Client: The target is a Clostridiaceae flavodoxin: MKSIVIYESVHHGNTEKVAKAMVEELNAECIRAQDLNLEKLKDYDLIGFGSGIFYNKFHKNILKLVGNIGKVNGKKAVVFSTSGQGRESSNKSLRKQLEEKGFKVIGSFACKGFDTFGPLKLLGGIGKGRPDQKDIEEAKKFVLGLEKNL

My starting design is a 92-residue minibinder: GPIFSDANFTDDELEQARREVGDMDAFRRVLRVYEENLDELADAYRRKRASDDPADQAALYAVLDRNMAEAAARGIDQETIDDVFEFMFLED

Where does it sit?

Consultant: Its tail lies among the target loops around H11, I53 and G84, while its helices and opening loop cover target F54, Y55 and the largely hydrophobic stretch F117–L123. All structures and outcomes here are computed predictions, not measurements. Each variant mutates the parent sequence, meaning the best binder so far.

Client: Tail residue E91 touches target I53, S83, G84 and the like-charged D115. Does E91D reduce the binder's hold?

Consultant: Yes, the predicted hold is greatly reduced. D91 touches only target F114, perhaps because the shorter side chain seats poorly in this parent sequence.

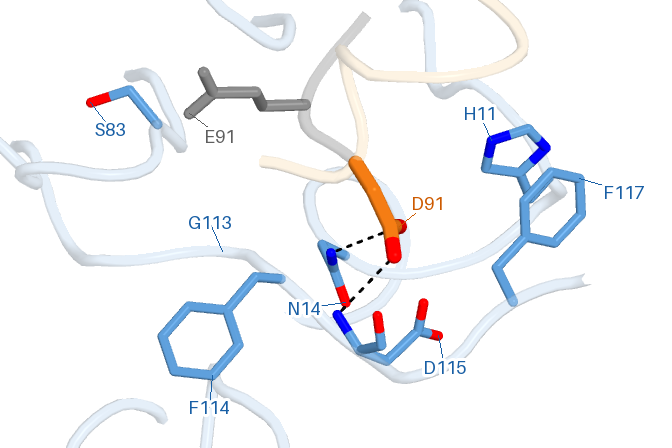
E91D near target S83, F114 and D115, with the old side chain gray, the new one orange and target residues blue. Dashes in these pictures mark polar contacts in a single prediction; the discussion ignores those that don't recur across predictions.

Client: I3, in the opening loop, rests against target L122. Could I3V cost some grip?

Consultant: Yes, the modelled grip loosens. Valine touches both target L122 and L123, so the contacts don't explain the loss.

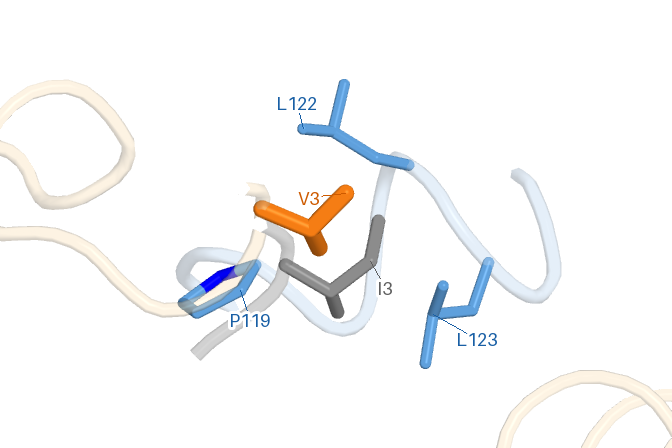
I3V near target P119, L122 and L123.

Client: Loop residue R49 forms a salt bridge with target D115, which E91 also touches. What happens to affinity with R49N and E91D?

Consultant: Predicted affinity falls sharply. N49 finds no lasting partner and D91 again meets only target F114, so two attachments appear lost for little return.

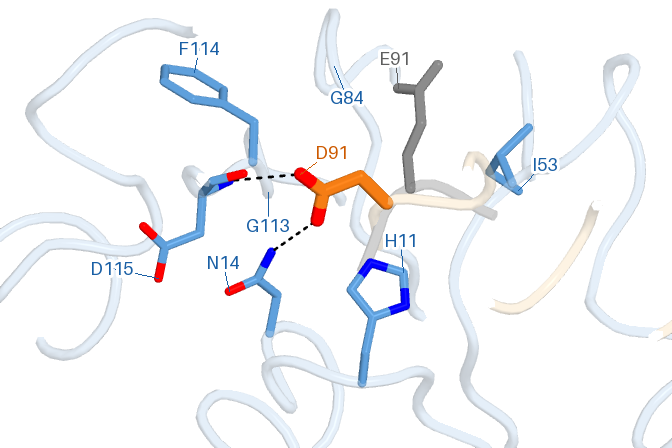
E91D near target I53, G84 and F114.

Client: K48, in helix 2, grazes target Q85, and A50 has no steady partner. Does binding survive K48Y and A50G together with R49N and E91D?

Consultant: Yes, and it is predicted to improve, making this the parent sequence. Y48 and the G50 backbone hydrogen-bond to target G84, N49 meets target F114, and D91 holds target I53, S83 and G84 without crowding D115. Glycine's flexibility may let the loop settle so that aspartate fits, but the effects of K48Y and A50G can't be separated.

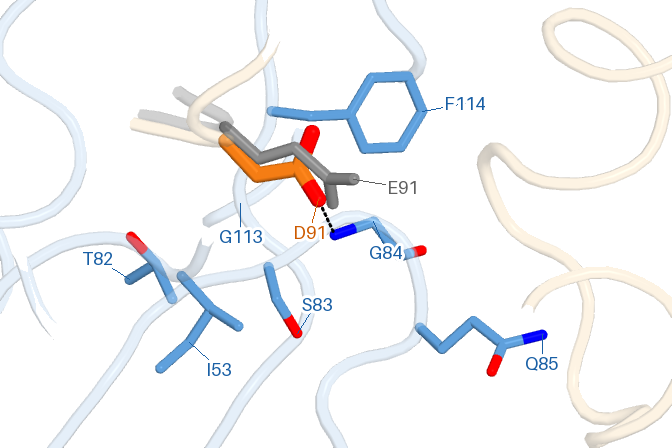
E91D near target I53, S83 and G84.

Client: Q16, in helix 1, now hydrogen-bonds to the backbone of target V10. Does Q16L weaken the hold?

Consultant: No, the predicted hold becomes firmer, and L16 carries forward. It lies against target F117, whose aromatic ring probably suits a nonpolar neighbour.

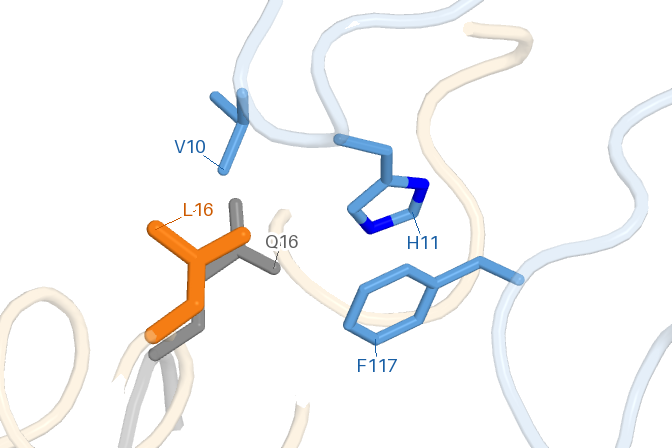
Q16L near target V10, H11 and F117.

Client: D43, in helix 2, has no steady partner, while P54, in helix 3, touches target R87. Could D43R with P54H cost some grip?

Consultant: No, the computed grip tightens, and both join the parent sequence. H54 adds a hydrogen bond to target R87, and binder N49 gains bonds to the target backbone at G124, I126 and G127. R43 makes no lasting contact, though an indirect contribution remains possible.

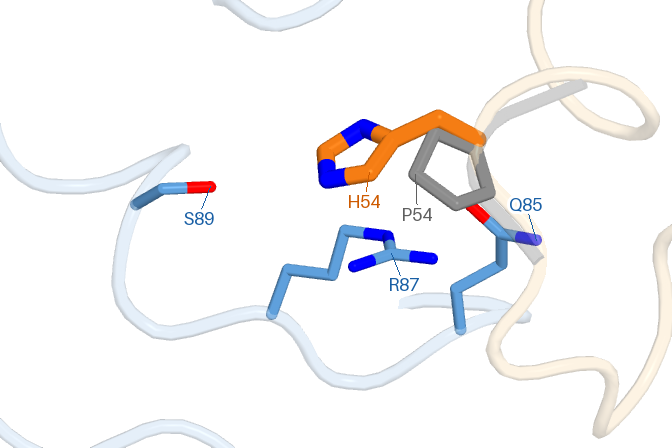
P54H near target Q85, R87 and S89.

Client: E86, in helix 4, touches target F54 and H59 and pairs with K60. What happens to affinity with E86M plus the reversions N49R, H54P and D91E?

Consultant: Predicted affinity drops steeply. E91 keeps its predecessor's contacts, but M86 loses the salt bridge, P54 loses the hydrogen bond, and R49 only skims the target loop. These polar losses probably add up.

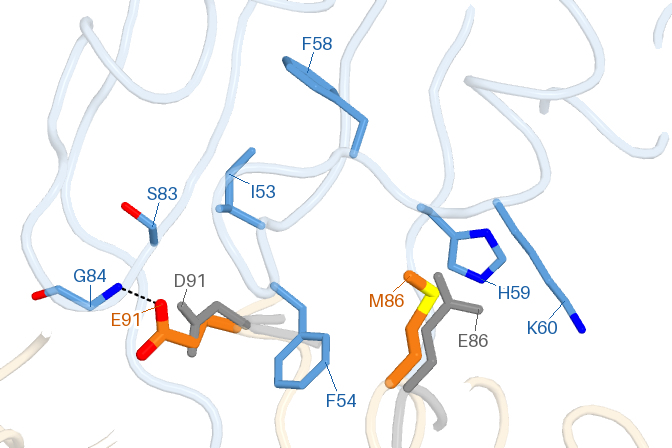
D91E and E86M near target I53, H59, K60 and G84.

Client: E13 touches target F117 and G118, S51 bonds to target Q85, D52 to target R87 and K112, and Y61 to target Y55 and N56. Does binding survive E13S, S51W, D52Q and Y61V intact?

Consultant: No, it is predicted to weaken severely. No reliable bound arrangement emerges, so contacts can't single out a cause.

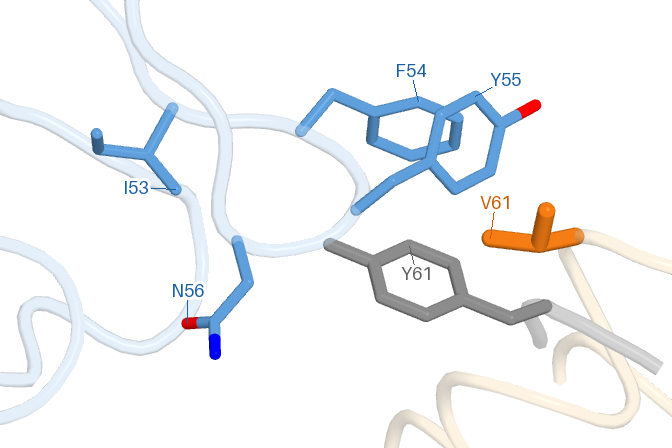
Y61V near target F54, Y55 and N56.

Client: N8, in the opening loop, touches target P119 and L122, and its backbone bonds to target K121. Does N8A reduce the hold?

Consultant: Yes, the modelled hold is much reduced. Alanine keeps only target P119, and binder N49 loses bonds too, suggesting that asparagine helps steady this stretch of the target.

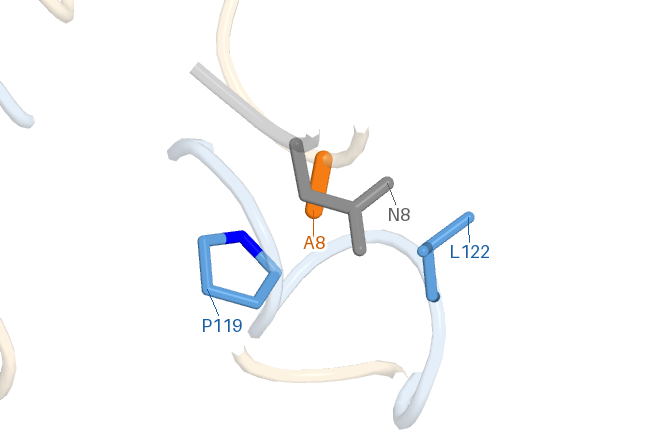
N8A near target P119 and L122.

Client: D65, in helix 3, hydrogen-bonds to target Y55, and D91 to target I53 and G84. Could D65L with D91L cost some grip?

Consultant: Yes, the predicted grip loosens greatly. L65 has no steady contact, and L91 merely brushes target I53–Y55. Leucine side chains cannot hydrogen-bond, a likely drawback at these polar sites.

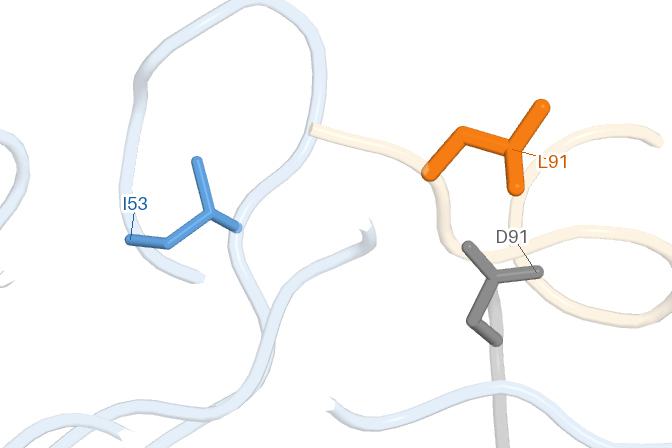
D91L near target I53, with the old binder laid onto the new pose.

Client: Tail residue L90 nestles among target V10, G52, I53, F54 and H59, beside binder D91. What happens to affinity with L90D and D91A?

Consultant: Expected affinity falls a long way. D90 keeps only target G52 and F54, while A91 loses the bond to target G84 and gains one to T82. A charge in that largely nonpolar pocket is probably costly, though either mutation could be responsible.

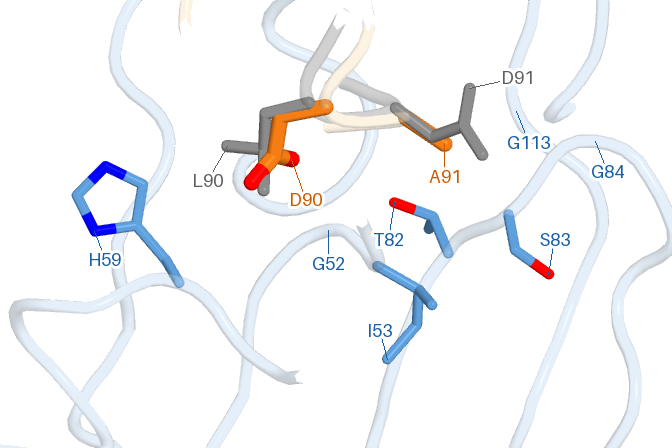
D91A and L90D near target G52, I53, T82 and S83.

Client: G50 bonds to target G84, while N8, N49 and H54 engage target P119, F114 and R87, among others. Does binding survive N8S, N49R, G50A and H54P intact?

Consultant: No, predicted binding is far weaker. S8 just grazes target K121, A50 loses its contact, and R49 and P54 retain only part of theirs. The damage may be shared.

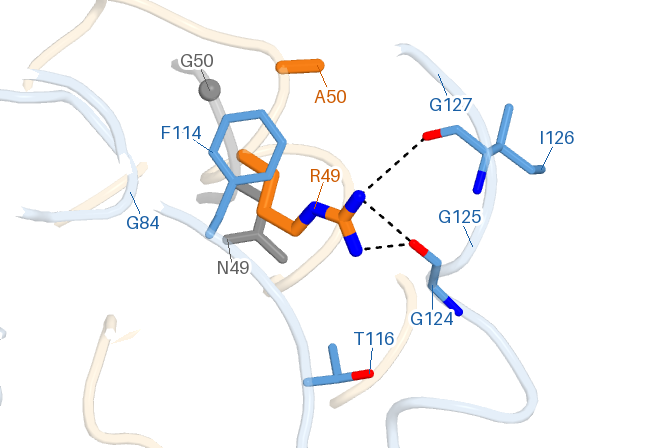
N49R and G50A near target G84, F114 and I126.

Client: Y48 lies against target G84 and Q85, and F85, in helix 4, against target F54. Do Y48Q and F85S reduce the hold?

Consultant: Yes, the computed hold drops sharply. Q48 hardly reaches target Q85, although S85 still touches target F54. Losing either aromatic ring could loosen the packing.

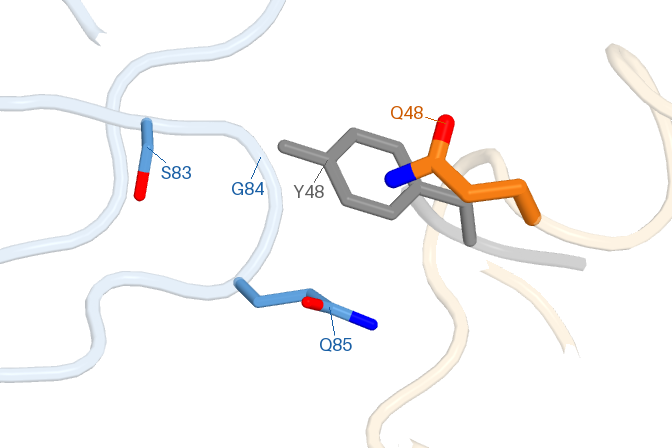
Y48Q near target S83, G84 and Q85.

Client: D91's side chain bonds to the backbone of target G84. Could D91N cost some grip?

Consultant: Yes, the predicted grip is much looser. N91 keeps target I53 and S83 but trades G84 for T82 and G113. Replacing a charged hydrogen-bond acceptor with an amide may redirect the tail.

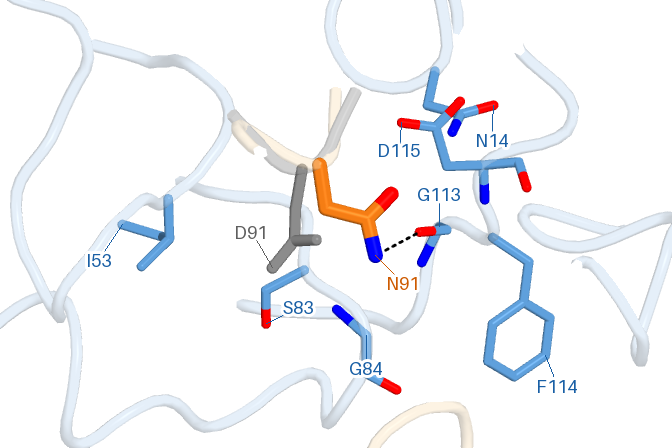
D91N near target I53, G84 and G113.

Client: D65 holds target Y55 through both side chain and backbone. What happens to affinity with D65E?

Consultant: Modelled affinity falls steeply. E65 still meets target Y55 but loses the backbone bond. The charge is unchanged, so the extra length probably upsets the spacing.

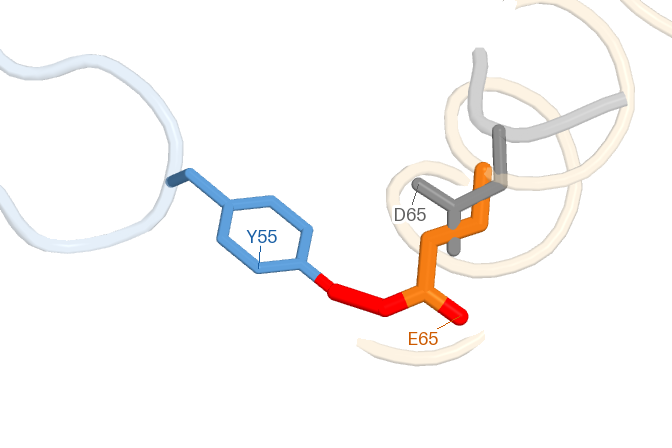
D65E beside target Y55.

Client: N8 and F9 gather around target P119, F85 and F89 touch target F54, and F89 also meets target L120. Does binding survive N8L, F9V, F85Y and F89I intact?

Consultant: No, it is expected to weaken greatly, and the binder's placement is uncertain. Side-chain shape may matter beyond hydrophobicity, but no single mutation can be blamed.

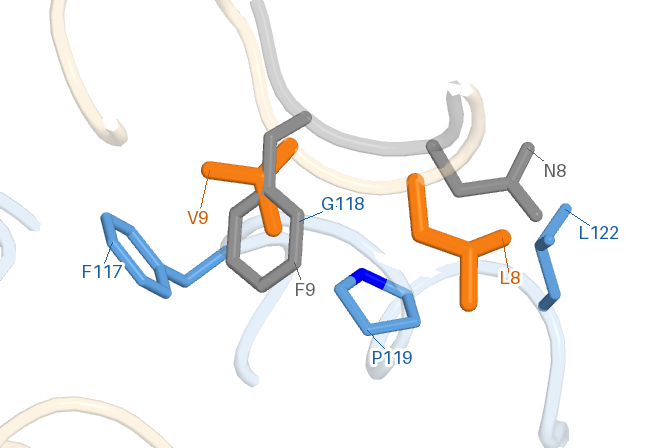
N8L and F9V near target F117, P119 and L122, with the variant laid onto the earlier design's pose.

Client: D56, in helix 3, brushes target Q85, while F87, in helix 4, contacts target V10, H11 and F117. Do D56P and F87R reduce the hold?

Consultant: Yes, the predicted hold is far weaker, with no dependable pose. Proline might disturb the helix, or arginine might fit poorly between nonpolar neighbours.

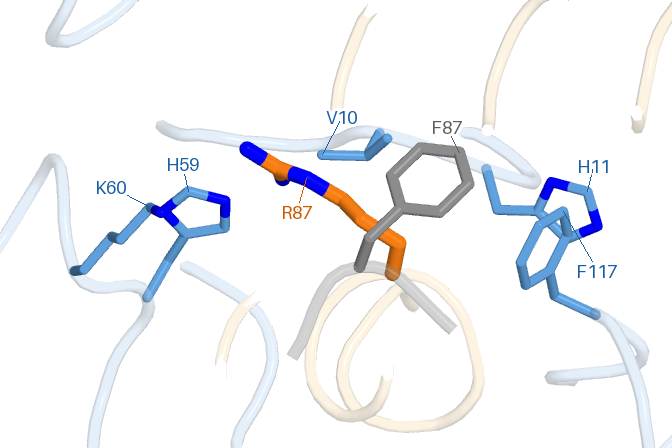
F87R near target V10, H11 and F117.

Client: E13 and F87 touch target F117, Y45 in helix 2 covers target L120 and L123, and S51 bonds to target Q85. Could E13L, Y45L, S51N and F87E cost some grip?

Consultant: Yes, the computed grip loosens severely. The placement is too uncertain to read contacts from, so lost aromatic packing is only a possible reason.

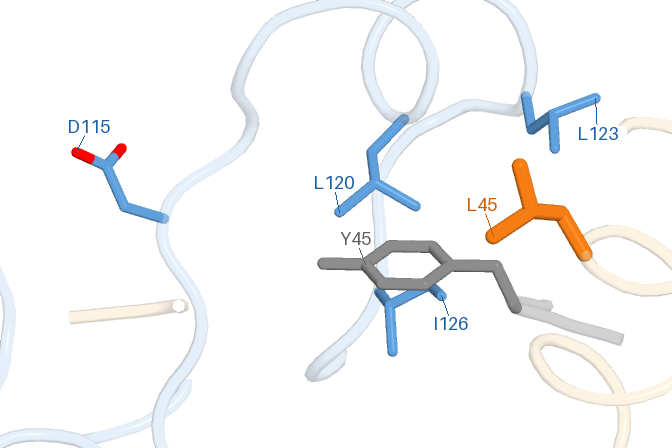
Y45L near target L120, L123 and I126.

Client: Which design comes out best overall?

Consultant: The one carrying Q16L, D43R, K48Y, R49N, A50G, P54H and E91D, predicted to bind far better than the start: GPIFSDANFTDDELELARREVGDMDAFRRVLRVYEENLDELARAYRRYNGSDDHADQAALYAVLDRNMAEAAARGIDQETIDDVFEFMFLDD

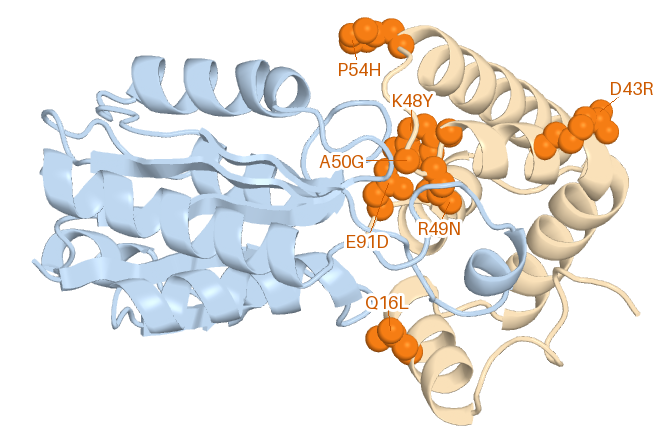
The final complex, with the target pale blue, the binder pale orange and side chains that differ from the start as orange spheres.

Client: What does this target want from a binder?

Consultant: The predictions favor nonpolar cover for target F117–L123, from binder I3, F9, L16, Y45 and F87, with N8 alongside. Around target F54 and Y55, they favor aromatic Y61, F85 and F89, nonpolar L90 and a short acid at 65. The target's loops take hydrogen bonds from binder Y48, N49, G50, H54, D91 and the unvaried D92. Aspartate at 91 is favored only in company with the remodelled 48–50 segment.

Single mutations support the choices at 3, 8, 16, 65 and 91, while the rest depend on grouped mutations or contacts. The predictions argue against charges at 87 or 90, stripping away aromatic rings, and assuming that conservative swaps such as I3V, D65E or D91N are harmless.